Student: A proline stands out in this target, sitting within a helix although its backbone has no hydrogen bond to donate. The protein is Mini-ribonuclease 3 from Bacillota, possibly just one domain, and the binder is a 76-residue minibinder.

Target: MQKEELSKDPHLLNPLVLAFLGDATYSHCVRYHLIAKGLVKPNVLHKTANQYVSAKAQANILLTLMPLFTEEEAAVVRRGRNAKSGSSAKNADIIDYRHATAFEALVGYLYLCGKEERLAEIMEQAFAIVEGVYGHE

Starting binder: QKKKHKKKKLLKKKEKRRKKLRKIFLAAFRQYKNFIRQNRHHHHGHHDKKAKKKEKILRAIFIAAIKLIRKAAKQQ

Folding the sequences together gives this model.
């Protein structure tokens, strides 16, 4: 995939812009992972992928990995989590969306920084968390 | 100067805790994942009750490590 020149350093980008990219990047990694595992039926792929990409799954991934992040990574996560107003804090689904957005912001950040090995480590850990919780079938 | 010293000590304490939690997570994660990978390639369709029991134990240990990490994170 060809890389275009960025007009801003990734840590200067709005965390919602980072999450915009991170949503696509994470979804791509999930789809590749499922195909590599041998899932080839489209309806099974869609159903299984939802277990990884849902806001609840991403929030669980973030909360599990957050204490393990470096300070650089934690800063991106905090910015992504704090990007929304407090009125959405009443709803548990919105809390999950805030955490999911923070996870996606980190994914987008690492992608734009070219941190391919670190991103691969986080993907592997994320998939194991989902697979450990949901029974990996 | 007092604020600077306190901030530096807090950062060192957070880093030591992060390294400890990471070691626990990676140990449980790698045992579980390596067992699943080895058993999928060599024993697919094999009905070994010992292998299924070990998988359940390793999965439970990994889930316990996840719970420990999440509990520790609430103390931050």
């Amino acid at each position: 995939m060809q890389k275009e020149e960025l007009s801003k350093d990734p840590h200067l980008l709005n965390p919602l812009v980072l999450a915009f990219l991170g949503d696509a990047t994470y979804s791509h990694c999930v789809r590749y992972h499922l195909i590599a595992k041998g899932l080839v039926k489209p309806n099974v792929l869609h159903k299984t992928a939802n277990q990884y990409v849902s806001a609840k799954a991403q929030a669980n991934i973030l909360l599990t990995l957050m204490p393990l992040f470096t300070e650089e990574e934690a800063a991106v996560v905090r910015r992504g989590r704090n990007a929304k107003s407090g009125s959405s804090a009443k709803n548990a689904d919105i809390i999950d969306y805030r955490h999911a957005t923070a996870f996606e912001a980190l994914v987008g950040y690492l992608y734009l920084c070219g941190k391919e090995e670190r991103l691969a480590e986080i993907m592997e850990q994320a998939f194991a968390i989902v697979e450990g919780v949901y029974g990996h079938e | 100067q007092k604020k600077k010293h306190k901030k530096k000590k807090l950062l060192k304490k957070k880093e030591k805790r992060r390294k400890k939690l990471r070691k626990i997570f990676l140990a449980a994660f790698r045992q579980y994942k390596n067992f699943i990978r080895q058993n999928r390639h060599h024993h697919h369709g094999h009905h070994d009750k010992k292998a299924k029991k070990k998988e359940k134990i390793l999965r439970a240990i990994f889930i316990a490590a996840i719970k420990l990490i999440r509990k520790a994170a609430k103390q931050q």

Tutor: That proline is the target's Pro67. All the structures and outcomes we discuss are computed, not measured. Every substitution is made in the binder and compared with the parent sequence, the best design so far.

Student: Do Glu15 to Lys, Arg18 to Asn and Ala28 to Lys in the first helix, with Ile69 to Asn in the second, make the binder stick better?

Tutor: No, predicted binding is worse. Neither this variant nor the starting design has a reliable placement on the target, so contacts cannot say why.

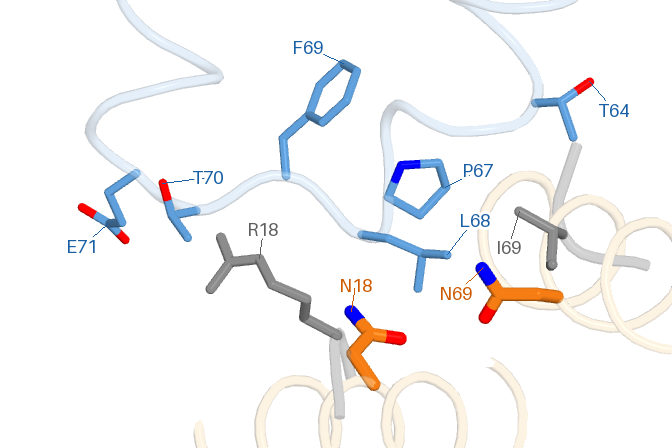
Arg18 to Asn and Ile69 to Asn near the target's Thr64, Pro67 and Leu68, with old side chains gray, new ones orange and target residues blue. In every panel, a dashed line is a polar contact in that particular model; the text follows the consensus of the predictions, so the two can differ.

Student: Tell me if Arg18 to Lys with Arg59 to His compromises binding.

Tutor: Yes, predicted binding is compromised. Lysine keeps the positive charge and histidine largely gives it up, but there is no dependable interface to interpret.

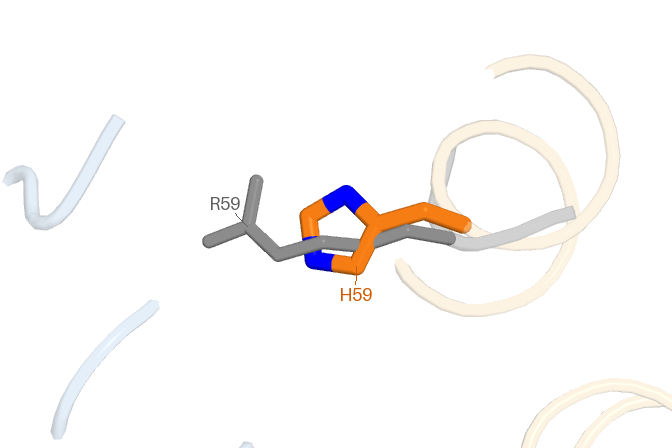
Arg59 to His, with the old binder overlaid on the new pose and no target residue near enough to draw.

Student: Any penalty from Arg59 to Asn with Arg70 to Ser?

Tutor: Yes, a predicted penalty. Two long, charged side chains in the second helix become short and neutral, and the binder's position remains uncertain.

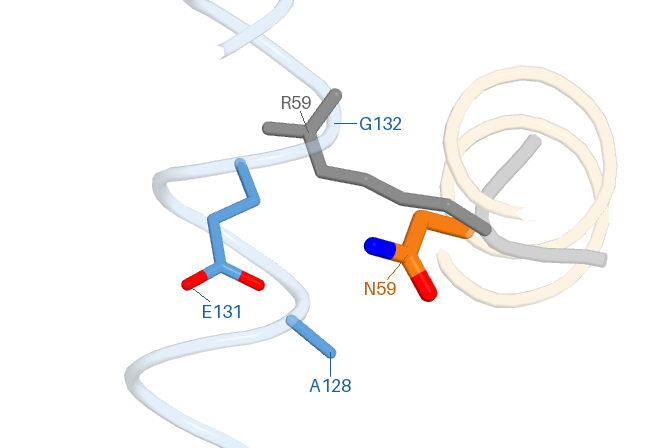
Arg59 to Asn by the target's Ala128, Glu131 and Gly132, with the old binder overlaid on the new pose.

Student: Is the variant with Phe29 to Tyr and Ala73 to Phe a poorer binder?

Tutor: Yes, it is predicted to be poorer. It adds a hydroxyl to one helix and a bulky ring to the other, with no trustworthy contacts to explain the result.

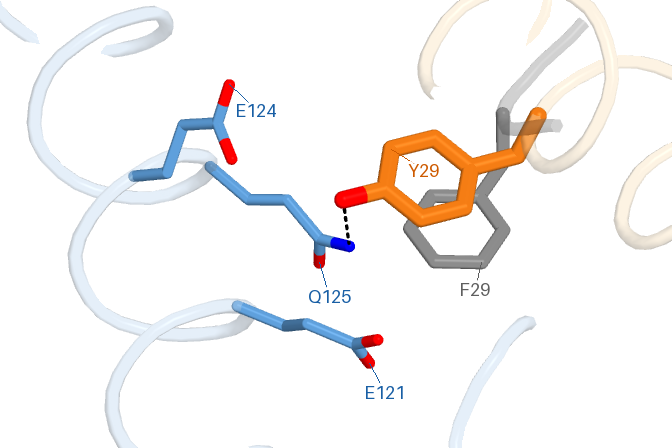
Phe29 to Tyr by the target's Glu121, Glu124 and Gln125, with the old binder overlaid on the new pose.

Student: My colleague thinks Phe29 to Arg with Arg59 to Asn binds more poorly. Is that true?

Tutor: The prediction agrees with your colleague. A positive charge moves from the second helix to the first, but the binder still finds no definite place.

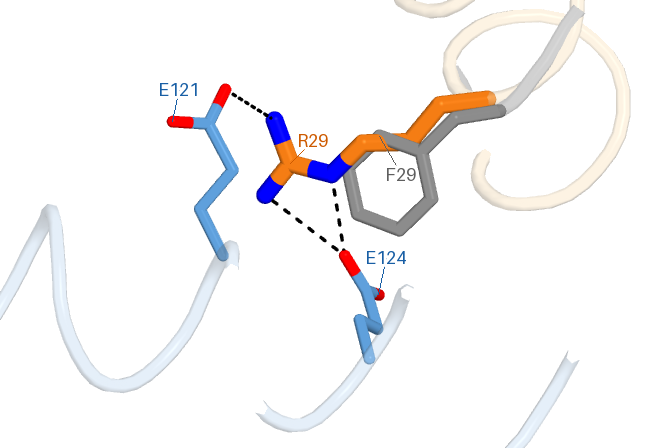
Phe29 to Arg by the target's Glu121 and Glu124, with the old binder overlaid on the new pose.

Student: Does Ile69 to Asn with Gln76 to Met improve binding?

Tutor: Yes, predicted binding improves greatly, and this becomes the parent sequence. A defined interface appears, where the binder's Asn69 hydrogen-bonds to the backbone of the target's Thr64 and rests against Thr64 and Pro67. Isoleucine's side chain cannot make that bond. Met76, at the binder's tip, has no consistent contact here. Still, Asn69 also featured in the unsuccessful first round, so the credit stays with the pair.

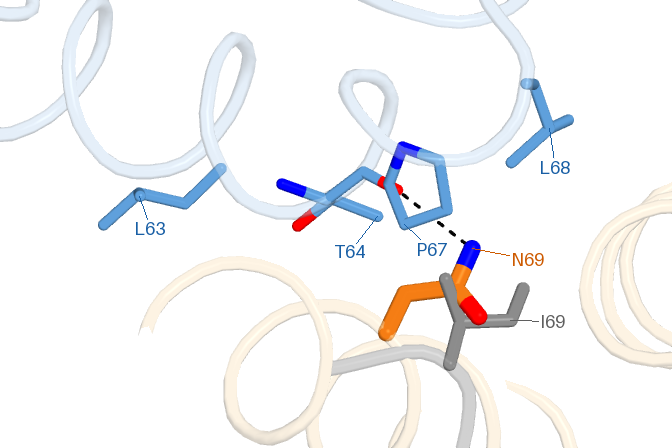
Ile69 to Asn by the target's Leu63, Thr64, Pro67 and Leu68.

Student: Tell me whether Arg18 to Met with Phe25 to Leu compromises binding.

Tutor: Yes, severely, in the prediction, and the defined placement disappears. In the parent sequence, Arg18 lies against the target's Pro67 and hydrogen-bonds to its Phe69 backbone. The binder's Phe25 nestles among the target's Thr64, Leu65, Leu68, Gln125 and Ile129. Leucine may be too small for that largely nonpolar patch, though methionine also forfeits arginine's bond.

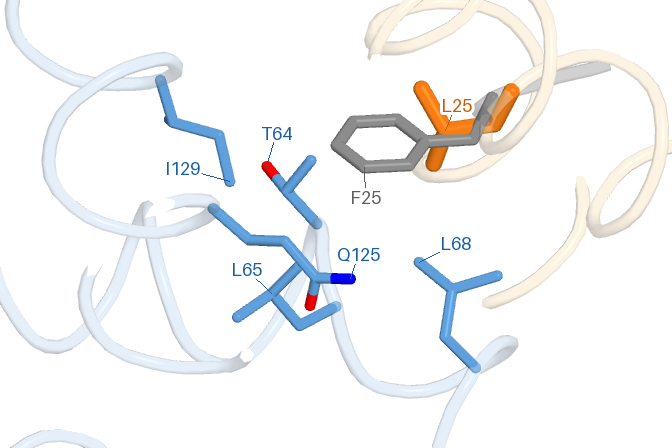
Phe25 to Leu among the target's Thr64, Leu65, Leu68, Gln125 and Ile129.

Student: Any penalty from Arg18 to Met, Phe25 to Ile, Phe29 to Leu and Arg70 to Tyr?

Tutor: Yes, a large predicted penalty, with no reliable pose left. Besides the two positions just discussed, this alters Phe29, which covers the target's Glu124, Gln125 and Ala128, and Arg70, which hydrogen-bonds to the target's Asn60 and touches Leu63. Losing two contacting rings could matter, but the four effects cannot be separated.

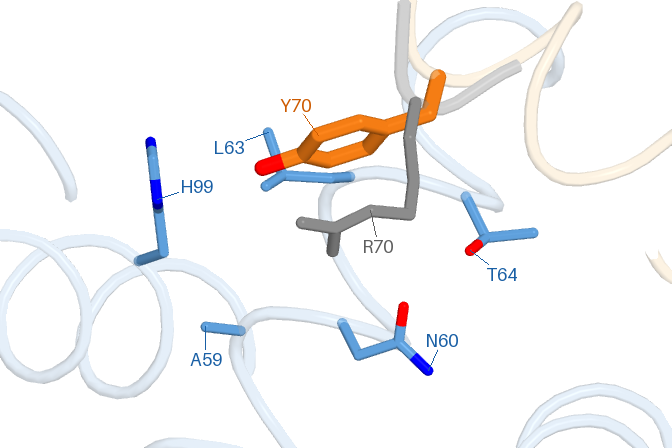
Arg70 to Tyr by the target's Asn60, Leu63 and Thr64, with the variant overlaid on the earlier pose.

Student: Is the variant with Arg18 to Asn and Arg70 to Gln a poorer binder?

Tutor: No, it is predicted to be better, and it becomes the parent sequence. Asn18 keeps the contact with the target's Pro67 but loses the backbone bond, which therefore seems dispensable. Gln70 hydrogen-bonds to the target's Asn60 backbone and to Thr64, while lying against Leu63 and Thr64. An amide can both donate and accept hydrogen bonds, which may suit this spot, although neither substitution is tested alone.

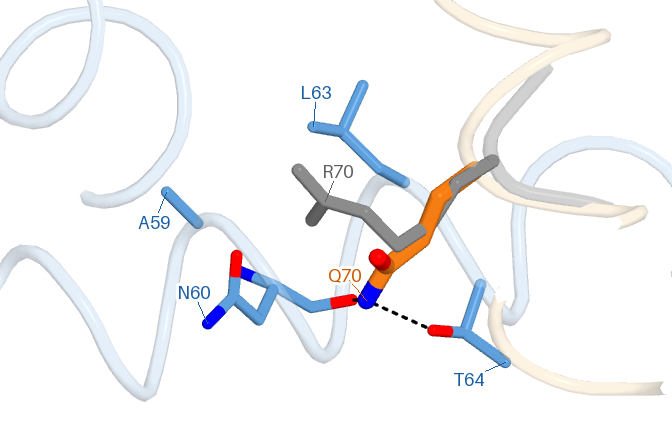
Arg70 to Gln by the target's Ala59, Asn60, Leu63 and Thr64.

Student: Is my colleague right that Asn18 to Val with Leu21 to Tyr weakens binding?

Tutor: Yes, predicted binding is weaker. Both original residues touch the target's Pro67. Val18 still does, but Tyr21 has no lasting contact. Leucine may fit against the proline ring better than a bulky phenol, and valine's weak preference for helices could also contribute.

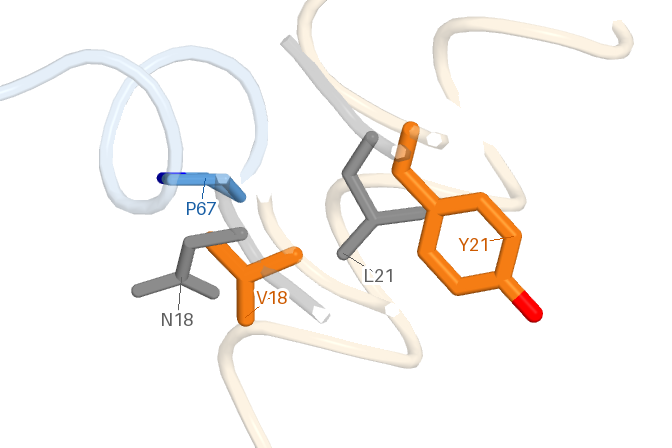
Asn18 to Val and Leu21 to Tyr by the target's Pro67.

Student: Does Phe25 to Val with Gln or Arg left aside at 59, specifically Arg59 to Tyr, make it stick better?

Tutor: No, predicted binding is much worse, and the placement becomes uncertain. Arg59 hydrogen-bonds to the backbone of the target's Gly132, which a rigid tyrosine may struggle to reach. Valine is also far smaller than Phe25. Leucine, isoleucine and valine there have each accompanied a large loss, suggesting the ring matters, though always alongside other substitutions.

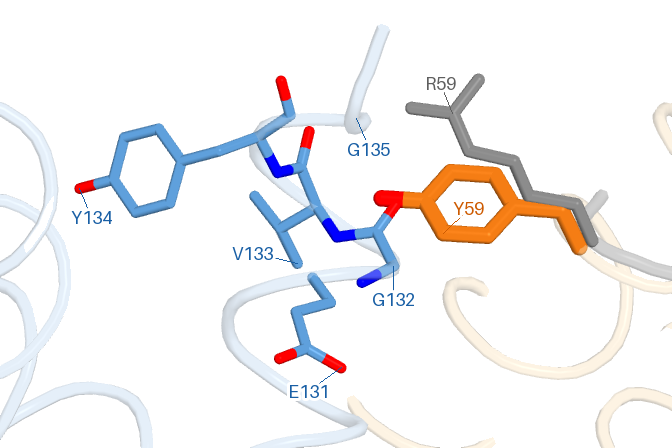
Arg59 to Tyr by the target's Glu131 through Gly135, with the variant overlaid on the earlier pose.

Student: Tell me if Leu21 to Val with Ile66 to Thr compromises binding.

Tutor: Yes, predicted binding suffers badly, and no stable arrangement emerges. Ile66 fits against the target's Thr64, Ile129 and Val133, so threonine would bring a hydroxyl into mostly greasy surroundings. The shorter Val21 may also fall short of the target's Pro67.

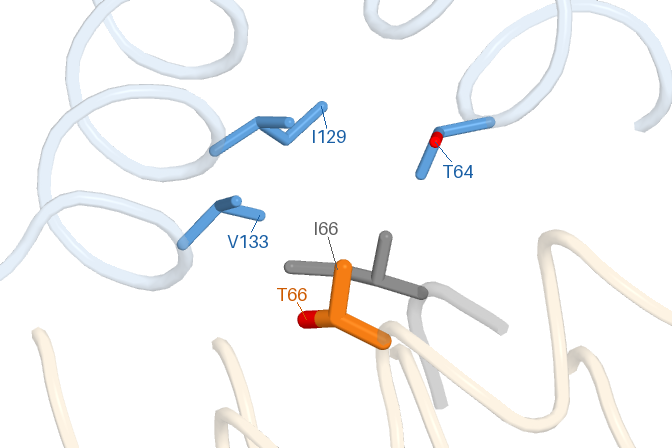
Ile66 to Thr by the target's Thr64, Ile129 and Val133.

Student: Any penalty from Asn18 to Tyr, Phe62 to Leu, Asn69 to Asp and Ala73 to Pro?

Tutor: Yes, a heavy one is predicted, with the pose again unresolved. Ala73 sits against the target's Leu63 and Met66, and proline could disrupt the binder's helix there. Aspartate lacks Asn69's hydrogen-bond donor, leucine shrinks Phe62's surface against the target's Ala128 and Ile129, and tyrosine adds bulk beside its Pro67. Any of these could be responsible.

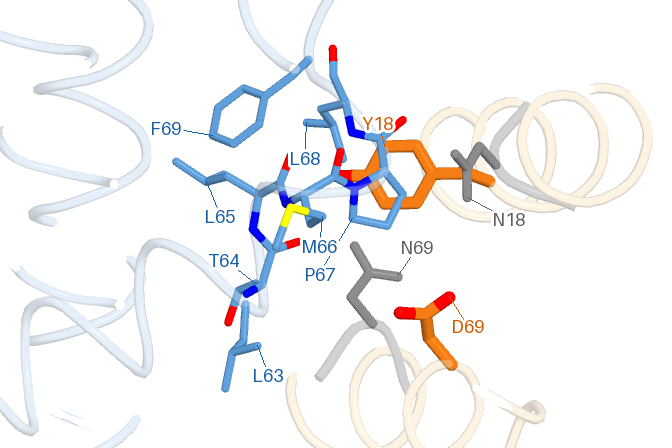
Asn69 to Asp and Asn18 to Tyr along the target's Leu63 through Phe69, with the variant overlaid on the earlier pose.

Student: Is the variant with Phe29 to Met, Ile36 to Arg, His43 to Arg and Arg59 to Gln a poorer binder?

Tutor: No, it is predicted to bind better and becomes the parent sequence. Met29 keeps the target's Gln125 and Ala128 but leaves Glu124, while Gln59 retains the bond to its Gly132 backbone. Arg36, unlike isoleucine, grazes the target's Glu131, His136 and Glu137, where positive charge may help. Position 43 stays out of steady contact. Elsewhere, the binder's Tyr32 gains contact with the target's Gly132, while its Ile63 loses that contact and its Leu26 leaves the target's Leu68. No single change clearly explains the gain.

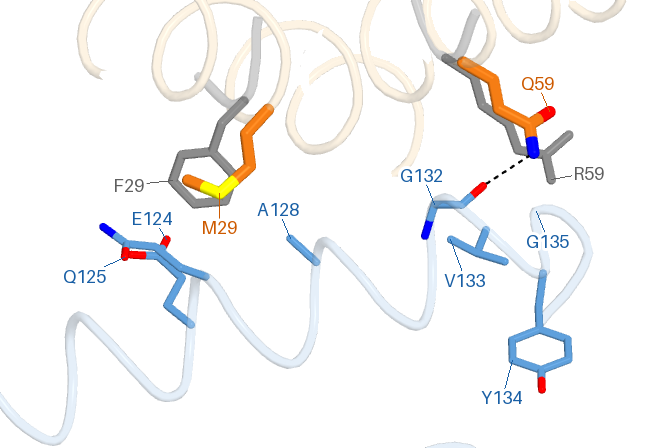
Arg59 to Gln and Phe29 to Met by the target's Glu124, Gln125, Ala128 and Gly132.

Student: My colleague expects poorer binding from Leu26 to Phe, Met29 to Glu, Gln70 to Lys and Ala73 to Glu. Do you?

Tutor: Yes, predicted binding is far poorer, without a credible pose. Leu26 only brushes the target's Gln125, but the other three substitutions put charges into established contacts. Glu29 would sit near the target's acidic Glu124, and Glu73 against its nonpolar Leu63 and Met66. Lys70 cannot accept hydrogen bonds as glutamine can. These are all plausible causes.

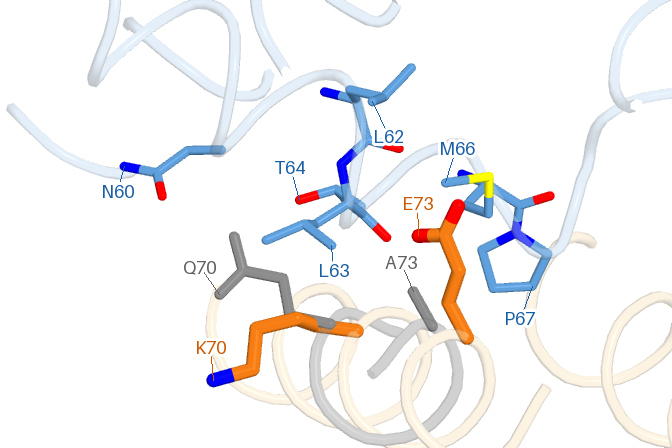
Ala73 to Glu and Gln70 to Lys by the target's Asn60, Leu63, Thr64 and Met66, with the variant overlaid on the earlier pose.

Student: Do Arg22 to Phe, Tyr32 to Arg, Lys33 to Met and Phe62 to Ile improve binding?

Tutor: No, predicted binding falls sharply, and the placement is lost. Arg22 leans on the target's Leu68, and Lys33 forms a salt bridge with its Glu124, which methionine cannot. Tyr32 and Phe62 both cover the target's Gly132, where the absence of a side chain leaves room for flat rings. Losing the rings or the charge pair could explain this.

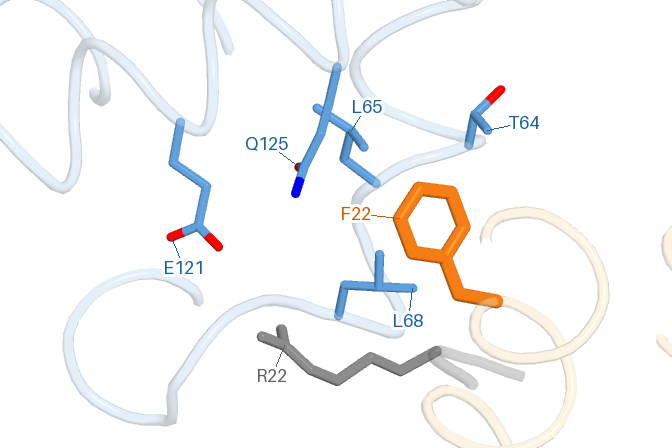
Arg22 to Phe by the target's Leu68, Glu121 and Gln125, with the variant overlaid on the earlier pose.

Student: Tell me whether Lys2 to His with Gln59 to Arg compromises binding.

Tutor: No, predicted binding is intact but no better, so the parent sequence stays. Position 2 has no steady contact either way. Arg59 bonds to the backbone of both Gly132 and Val133 on the target, but the binder's Tyr32 loses its contact with Gly132, perhaps offsetting the extra bond.

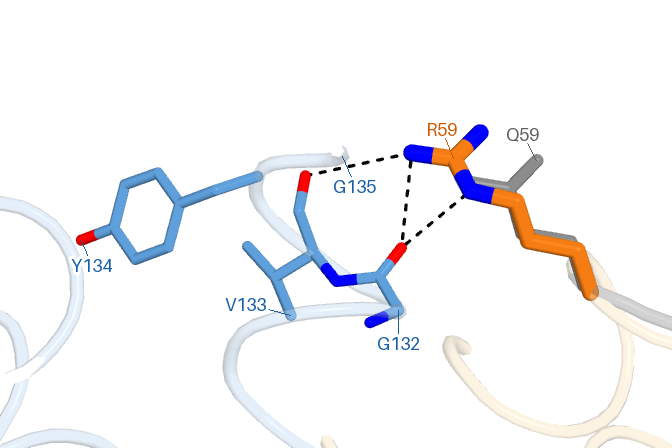
Gln59 to Arg by the target's Gly132, Val133, Tyr134 and Gly135.

Student: Any penalty from Tyr32 to Phe with Glu55 to Leu?

Tutor: None is predicted, and no bonus either, so neither is kept. Phe32 still covers the target's Gly132, suggesting the hydroxyl is unnecessary. Position 55 makes no regular contact before or after. The binder's Arg36 gains a salt bridge with the target's Glu131, without an evident net benefit.

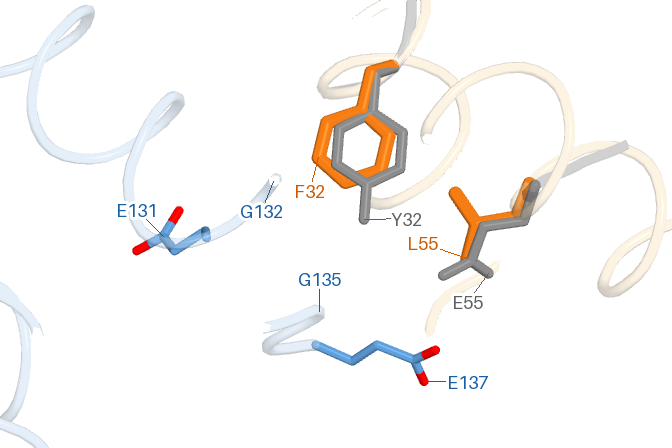
Tyr32 to Phe and Glu55 to Leu by the target's Glu131, Gly132, Gly135 and Glu137.

Student: Is the variant with His41 to Lys and Gln59 to Arg a poorer binder?

Tutor: No, it is predicted to be equivalent, and the parent sequence stays. Neither residue at 41 holds onto the target. Arg59 again adds the bond to the target's Val133 backbone while the binder's Tyr32 leaves Gly132, so glutamine and arginine look interchangeable here.

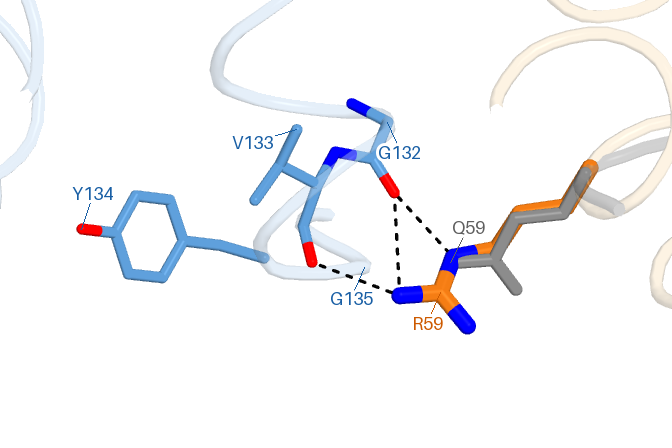
Gln59 to Arg beside the target's Gly132 through Gly135.

Student: Which design comes out best, and what does this target want?

Tutor: The design from round fourteen is predicted to bind far better than the start, with a confidently modelled interface. It carries Arg18 to Asn, Phe29 to Met, Ile36 to Arg, His43 to Arg, Arg59 to Gln, Ile69 to Asn, Arg70 to Gln and Gln76 to Met.

Final binder: QKKKHKKKKLLKKKEKRNKKLRKIFLAAMRQYKNFRRQNRHHRHGHHDKKAKKKEKILQAIFIAAIKLNQKAAKQM

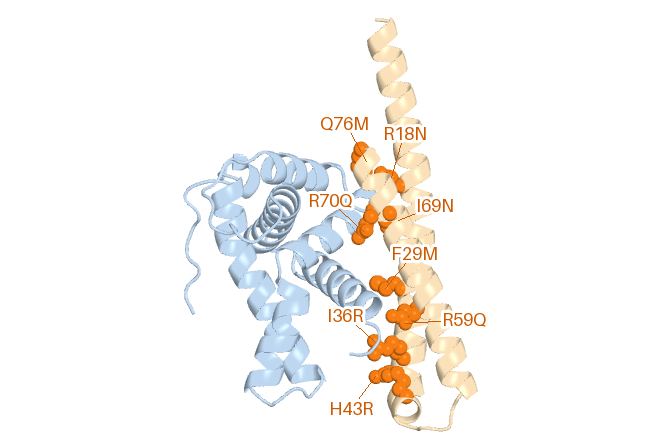
The final complex, with the target pale blue, the binder pale orange and side chains that differ from the start as orange spheres.

Tutor: The predictions favor a nonpolar center on the binder: Phe25 reaching the target's Leu65, Leu68 and Ile129, supported by Met29, Phe62 and Ile66, with tyrosine or phenylalanine at 32 over the target's Gly132. The binder's Leu21, Ala73 and, in this last model, Met76 cover the target's Leu63, Met66 and Pro67 between them.

Around that center, they favor the binder's Asn69 and Gln70 amides bonding near the target's Asn60 and Thr64, glutamine or arginine at 59 for the target's Gly132 backbone, and Lys33 opposite its Glu124. They disfavor designs that shrink Phe25 or Phe62, replace Leu21, make position 66 polar, put acids at 29, 69 or 73, or place proline in the second helix. Because substitutions always come in groups, each preference remains an inference.